# Antibody mutations against the ferrichrome synthetase carrier domain

## The starting interface

The starting design is an antibody Fv modelled against the carrier domain of the hydroxamate-type ferrichrome siderophore peptide synthetase from Schizosaccharomyces pombe.

Starting design: VH: QVQLVQSGAEVKKPGASVKVSCKASGYTFTRYYTHWVRQAPGQGLEWMGYISAYYDRIKYNEKFRGKATMTSDTSASTAYMELSSLRSDDTAVYYCARGHGVHYYLDYWGQGTTVTVSS VL: DIVMTQSPSTLSASVGDRVTITCKASQDIKNDLAWYQQKPGKAPKLLISDADKLQSGVPSRFSGSGSGTEFTLTISSLQPDDFATYFCQQDFDEPPTFGQGTKLEIK

Target: IHLNETEKILLEGFSKIICLPQDSVDISNNFFQLGMDSIRSIHLCSYLRNKGLNVSVSDILQHSSIEKLAHYLQYEK

Backbone model:
């Protein structure tokens, strides 16, 4: 599977914040069911902004998977 | 113009198999998910799964794992779904549909294929 | 699986009426909800995505609202073409699931 740059950055950040190996995470899975919550979304937001993504905590909370969030950040925001 | 055209209606006996085709046109087939949805008589809609050539991924609703097998032929812009070991309760209209971006909501639908399973 | 429950199951109305159809999710699905219209013998047609985003070519008399667990589809002034069955669908978690449908009939 080919991940674009935004998807790669999101997967790296998510995996780090949730403490899961990247290869165990399906970017289509609902990340709230994998442990994302309000507090972790703040930490993820900080990580992603440090990597250069224009993202808010609200953006993270309103998109239920890495795949959806990446699509939003690339084509909708 | 986006279009999905499905194969014609099928009448099958219990225990048989059926393979439904869904030919896409008017868009780049490999850039979109093709979903399958069934509608049994007098019942609502049930998502069966999708196939994505972009991610090289197939997802099944666990309810239909082992019943349905999804494949595609990217050179023909065509998705297929095979139903095995047919039973009378597999009688339904089967739709293919295109996912909107990476979402599960479906912006374009095929016309449906009626599969009737009777003895 | 997330259960989507629609009300009412059947609605009788007249041309010109304002009608409201409700969809309730068994858990918080944020704004990840779509509405479809289906006429007899035809495939469903997507009307609304993300709870309130009207799809291209859908008349402006259709609107959606809600978030979390409760959502509504409103038709502000019912037209003859609007008599159909309406389904909601959550886009939040796998498997995506549909409501049981609301049949909108001529009074």
């Amino acid at each position: 599977i080919h991940l674009n740059e935004t998807e790669k950055i999101l997967l790296e950040g998510f995996s780090k914040i949730i403490c899961l190996p990247q290869d165990s995470v399906d970017i289509s899975n609902n990340f709230f069911q994998l442990g994302m919550d309000s507090i972790r979304s703040i930490h993820l937001c900080s990580y992603l902004r440090n990597k250069g993504l224009n993202v808010s905590v609200s953006d993270i909370l309103q998109h239920s998977s890495i795949e959806k969030l990446a699509h939003y950040l690339q084509y909708e925001k | 113009q986006v279009q999905l055209v499905q194969s014609g209606a099928e009448v099958k006996k219990p225990g048989a198999s059926v393979k439904v085709s869904c030919k896409a046109s008017g868009y780049t087939f490999t850039r979109y998910y093709t979903h399958w949805v069934r509608q049994a008589p007098g019942q609502g809609l049930e998502w069966m799964g999708y196939i994505s050539a972009y991610y090289d991924r197939i997802k099944y609703n666990e309810k239909f794992r082992g019943k349905a097998t999804m494949t595609s032929d990217t050179s023909a812009s065509t998705a297929y779904m095979e139903l095995s070991s047919l039973r009378s309760d597999d009688t339904a209209v089967y739709y293919c549909a295109r996912g909107h971006g990476v979402h599960y909501y479906l912006d374009y639908w095929g016309q449906g294929t009626t599969v009737t399973v009777s003895s | 699986d997330i259960v989507m429950t629609q009300s009412p199951s059947t609605l009788s109305a007249s041309v010109g009426d304002r009608v409201t159809i409700t969809c309730k999710a068994s858990q918080d699905i944020k704004n990840d909800l779509a509405w479809y219209q289906q006429k007899p013998g035809k495939a469903p047609k997507l009307l609304i995505s993300d709870a309130d985003k009207l799809q291209s070519g859908v008349p402006s008399r259709f609107s959606g609202s809600g978030s979390g667990t409760e959502f509504t589809l409103t038709i502000s002034s019912l037209q003859p073409d609007d008599f159909a069955t309406y389904f909601c669908q959550q886009d939040f978690d796998e498997p995506p699931t549909f409501g049981q449908g609301t049949k909108l009939e001529i009074k």

All structures and binding effects here are model predictions, and experiments might show something different. Binder residues are marked HC (heavy chain) or LC (light chain) and numbered sequentially along each chain.

Target Glu67 receives a hydrogen bond from HC Tyr33 and a salt bridge from HC Arg57. HC Tyr55 hydrogen-bonds to target Glu7, HC Lys59 pairs with target Asp26, and CDR-H3 rests on the target helix bearing Lys68 and His71. LC Asp91 pairs with target Lys68, while LC Phe92 lies against the target's Asn30 and Phe32.

## CDR-H2, CDR-H3 and the Glu67 helix

The first design carries HC Tyr54→Leu/Gly101→Pro/Val102→Leu. Beforehand, HC Tyr54 has no steady contact, HC Gly101 grazes target His71, and HC Val102 rests on target Glu67, Lys68 and His71. Computed binding goes up sharply, and this becomes the working design.

The pose shifts: HC Leu54 meets target Tyr75, HC Pro101 sits on target His71, and HC Leu102 spans target Lys68, His71 and Tyr72. HC Tyr55 moves its hydrogen bond to target His71, and HC Tyr50 replaces HC Tyr33 in bonding to target Glu67. Fuller nonpolar coverage of the helix probably helps, though no single mutation can be credited.

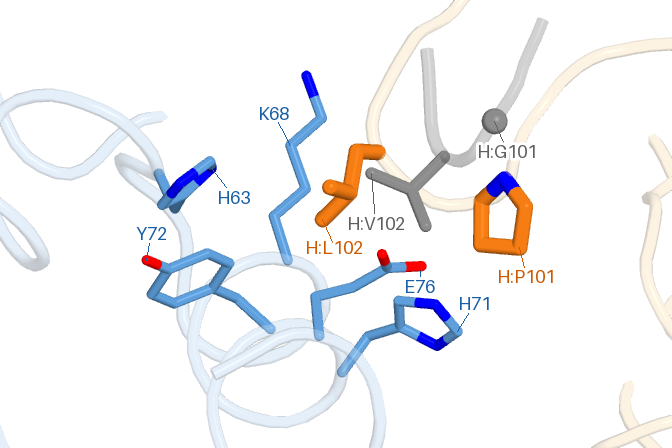
HC Val102→Leu/Gly101→Pro near target Lys68, His71 and Tyr72, with the old binder laid onto the new pose, old side chains gray, new ones orange and target residues blue. These views use one predicted model apiece and draw its polar contacts as dashes; the text counts only contacts that most of the models share.

The next design combines HC Leu102→Val, at that helix contact, with LC Lys30→Phe/Glu94→Pro. LC Lys30 skims target Phe32, and LC Glu94 hydrogen-bonds to target Ser28 and, through its backbone, Asn29. The combination comes out behind in the prediction. LC Phe30 settles against target Phe32, but HC Val102 misses target Tyr72 and LC Pro94 makes neither hydrogen bond. Valine's shorter reach and proline's lack of a backbone NH may both contribute.

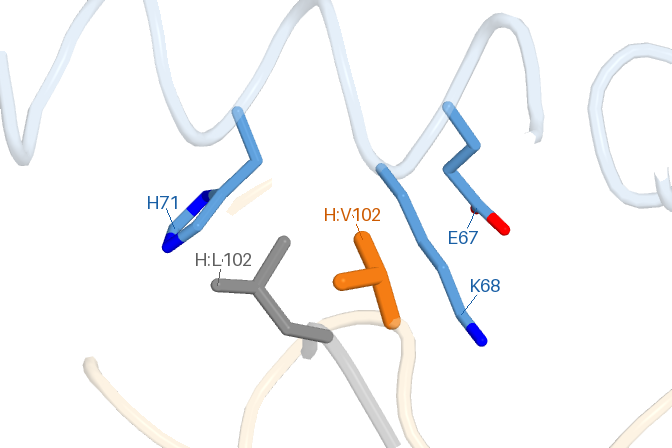
HC Leu102→Val near target Glu67, Lys68 and His71, with the old binder superposed on the new pose.

HC Ser52→Asn alters a residue with no stable target contact. A large predicted loss follows. The asparagine only brushes target Glu67, so the contacts do not explain the result.

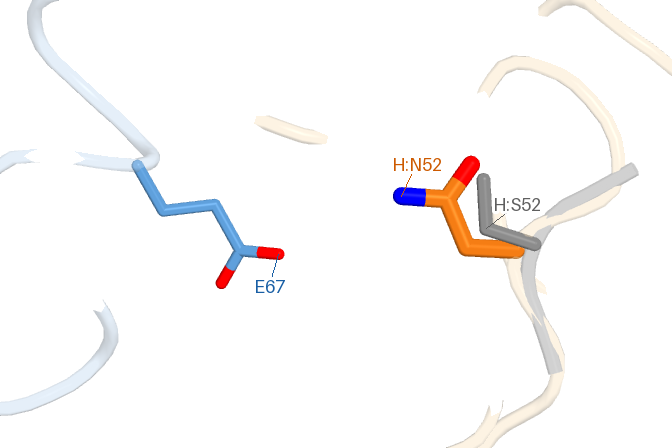
HC Ser52→Asn beside target Glu67.

## CDR-L3 and the Ser28–Asn30 loop

HC Tyr50→Arg is tested with LC Lys30→Tyr/Asp93→Tyr. HC Tyr50 bonds to target Glu67, LC Lys30 grazes target Phe32, and LC Asp93 hydrogen-bonds to target Asn29, Gln33 and the Asn30 backbone. The modelled interaction gets weaker. HC Arg50 forms a salt bridge with target Glu67, but LC Tyr30 remains peripheral and LC Tyr93 keeps only the packing of the aspartate. Losing those hydrogen bonds may outweigh the new charge pair.

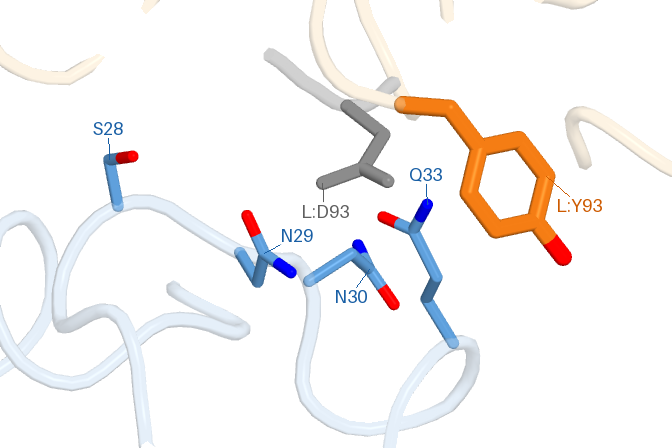
LC Asp93→Tyr among target Ser28, Asn29, Asn30 and Gln33.

LC Glu94→Val replaces a carboxylate that bonds to target Ser28 and lies near target Asp26. The mutation is predicted to be beneficial and joins the working design. Valine still rests on target Ser28 and keeps the backbone bond to Asn29, while HC Leu102 now also reaches target Glu76. The likely benefit is relief of repulsion between two acidic groups without losing hold of the loop.

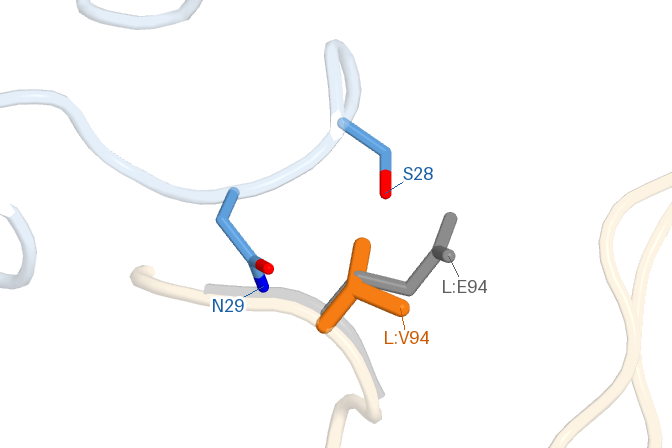
LC Glu94→Val beside target Ser28 and Asn29.

Another design joins HC Tyr55→Ser to LC Phe92→Ser/Val94→Asn. The original side chains lie against target His71 and Tyr75, Asn30 and Gln33, and Ser28, respectively. Computed binding goes down steeply. LC Ser92 and LC Asn94 add hydrogen bonds to target Asn30 and Ser28, but HC Ser55 loses steady contact. The added polar contacts may be poor compensation for lost packing.

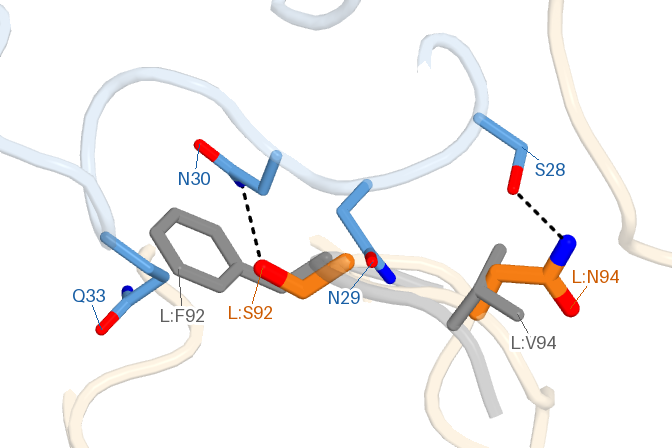
LC Phe92→Ser/Val94→Asn with target Ser28, Asn29, Asn30 and Gln33.

## The heavy-chain loops and their CDR-L3 neighbors

HC Ala53→Pro changes a CDR-H2 residue that makes no lasting contact. It is predicted to be neutral and is not carried forward. Proline likewise stays clear of the target, and the loop appears to tolerate its rigidity.

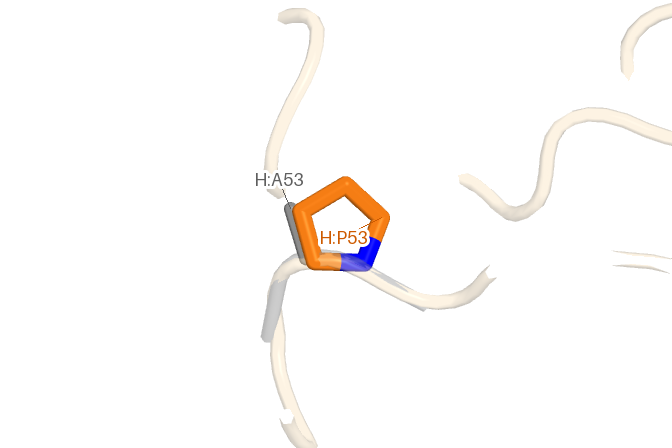
HC Ala53→Pro, with no target residue close enough to draw.

HC His100→Asp/Leu102→Val comes with LC Asp93→Asn. HC His100 lightly touches target His71 and Glu76, HC Leu102 covers the helix, and LC Asp93 bonds to target Asn29, Asn30 and Gln33. This design falls far behind in the prediction. HC Asp100 has no steady contact, HC Val102 touches only target His63 and His71, and LC Asn93 loses the bonds to target Asn29 and Gln33. Reduced packing, lost bonds and an acid near target Glu76 are all plausible causes.

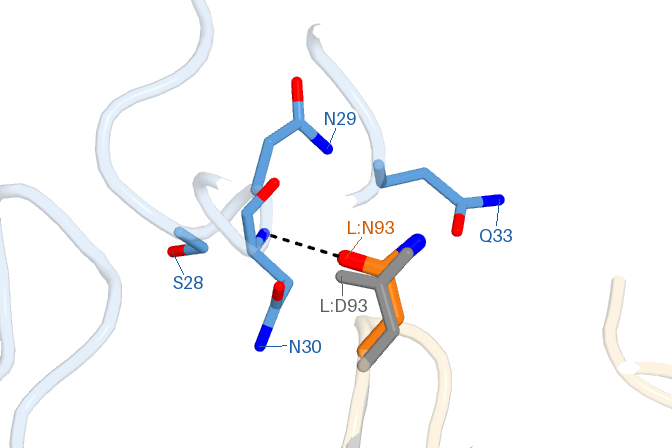
LC Asp93→Asn among target Ser28, Asn29, Asn30 and Gln33.

HC Lys59→Ser exchanges the salt-bridge partner of target Asp26 for a small polar residue. The result is a predicted loss. Serine just reaches target Ser28, and the backbone bond from LC Val94 to target Asn29 disappears. The acidic target residue seems to favor a long, positive partner.

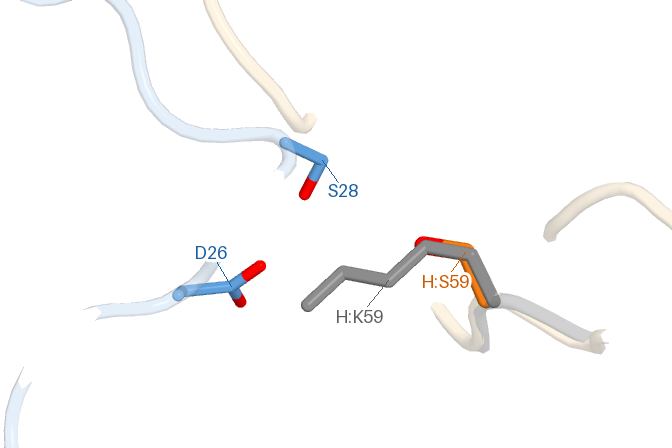
HC Lys59→Ser near target Asp26 and Ser28.

HC Tyr55→Phe alters a residue that hydrogen-bonds to target His71 and lies against both His71 and Tyr75. Computed binding goes down. Phenylalanine retains only the target Tyr75 contact, suggesting that the hydroxyl both supplies a bond and holds the ring against the histidine.

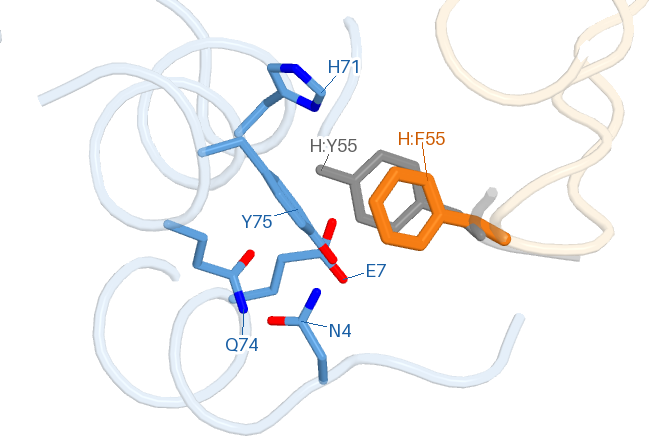
HC Tyr55→Phe near target Glu7, His71, Gln74 and Tyr75.

HC Lys59→Gly is paired with LC Phe92→Leu/Val94→Ile. The lysine pairs with target Asp26, while the LC residues contact target Ser28 through Asn30, plus Gln33. The set is predicted to be strongly deleterious. No reliable pose emerges, so new contacts cannot be assigned, although removing the salt bridge plausibly contributes.

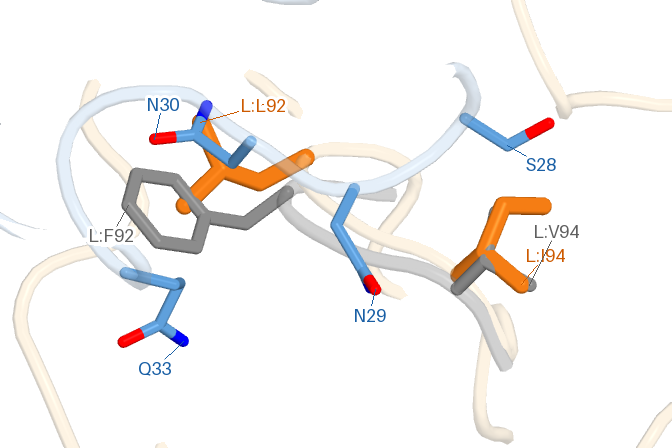
LC Phe92→Leu/Val94→Ile with target Ser28, Asn29, Asn30 and Gln33.

In HC Tyr55→His/Arg57→Val/His100→Asn, the original tyrosine and histidine border target His71. The arginine forms salt bridges with target Glu7 and Glu67, bonds to the target His2 backbone and lies on target Ile1 and Ile27. The modelled interaction becomes much weaker. The binder adopts a different pose, with HC His55 on target Ile39 and Arg40, HC Val57 grazing target Arg40, and HC Asn100 unengaged. Losing the arginine's network along with the tyrosine probably unseats it.

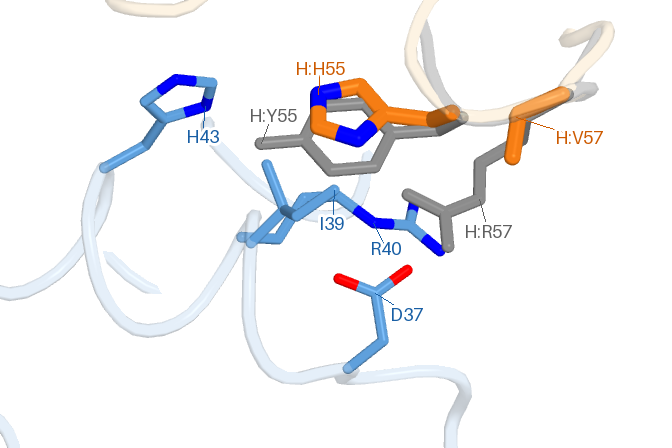
HC Tyr55→His/Arg57→Val near target Ile39 and Arg40, with the old binder overlaid on the new pose.

HC Tyr55→Thr/Leu102→Tyr/Tyr104→Ala redistributes bulk along the helix. HC Tyr55 and HC Leu102 share target His71, and HC Tyr104 rests on target Lys68. The predicted loss is large. The pose is too uncertain to interpret, leaving disrupted helix packing as only a possible explanation.

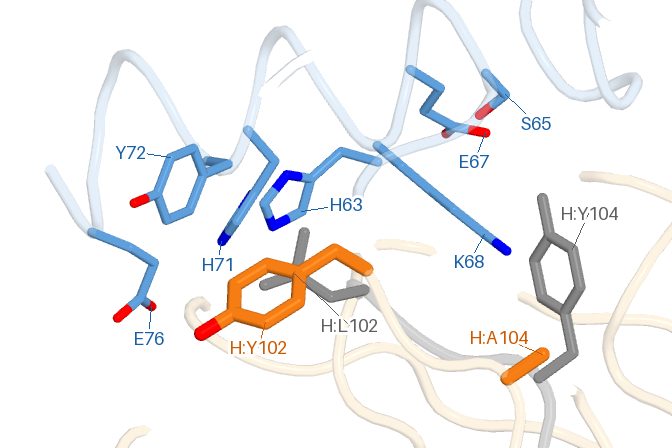
HC Leu102→Tyr/Tyr104→Ala near target Lys68, His71 and Tyr72.

## The light chain around target Gln33

LC Phe92→Ser, now alone, replaces the ring lying on target Asn30 and Gln33. Computed binding is essentially unchanged, and the working design keeps phenylalanine. Serine preserves the backbone bond to target Asn30 and adds a side-chain bond, perhaps offsetting lost contacts with target Gln33. The earlier loss involving this mutation therefore more likely reflects HC Tyr55→Ser, LC Val94→Asn or the combination.

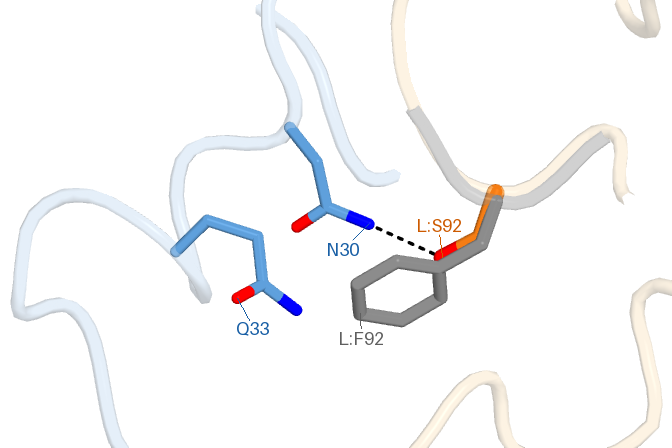
LC Phe92→Ser beside target Asn30 and Gln33.

LC Gln27→Ile changes a hydrogen-bond partner of target Gln33. It comes out about level in the prediction and is not adopted. Isoleucine scarcely reaches target Gln33, which also loses its bond from LC Asp93, so these bonds appear to contribute little.

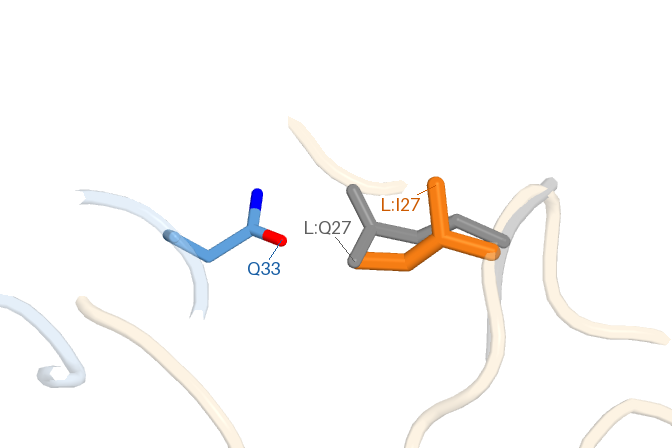
LC Gln27→Ile beside target Gln33.

## The interface as a whole

The best design carries HC Tyr54→Leu/Gly101→Pro/Val102→Leu and LC Glu94→Val. It comes out far ahead of the start in the prediction, with a confidently modelled interface.

Its sequence: VH: QVQLVQSGAEVKKPGASVKVSCKASGYTFTRYYTHWVRQAPGQGLEWMGYISALYDRIKYNEKFRGKATMTSDTSASTAYMELSSLRSDDTAVYYCARGHPLHYYLDYWGQGTTVTVSS VL: DIVMTQSPSTLSASVGDRVTITCKASQDIKNDLAWYQQKPGKAPKLLISDADKLQSGVPSRFSGSGSGTEFTLTISSLQPDDFATYFCQQDFDVPPTFGQGTKLEIK

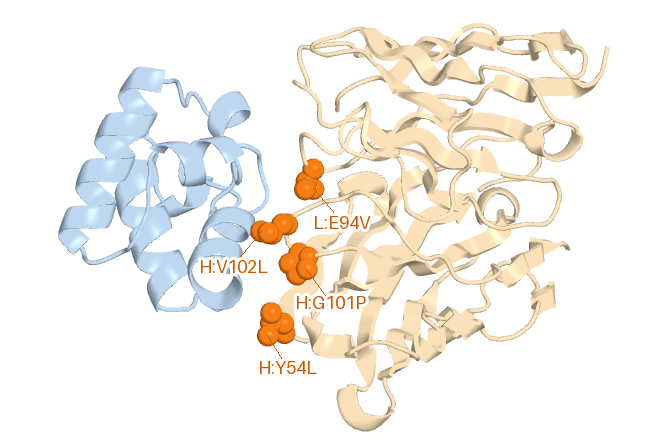
The whole final complex, with the target pale blue, the binder pale orange and side chains that differ from the start as orange spheres.

Along the target helix from Lys68 to Glu76, the predictions favor nonpolar coverage by HC Leu54, Pro101 and Leu102, supported as a group, and a tyrosine at HC 55 that bonds to target His71. They also favor positive partners for the target's acids: HC Lys59 for Asp26 and, on less direct evidence, HC Arg57 for Glu7 and Glu67.

At the target's Ser28–Asn30 loop, the predictions prefer valine to glutamate at LC 94 and appear to favor a hydrogen-bonding aspartate at LC 93. Other uncharged residues at LC 94 occur only in losing combinations, so their individual value is unknown. HC 53, LC 27 and LC 92 each tolerate the single mutation tested. The predictions argue against placing an acid beside target Asp26, removing the HC Lys59 charge or HC Tyr55 hydroxyl, or enlarging HC Ser52 to asparagine.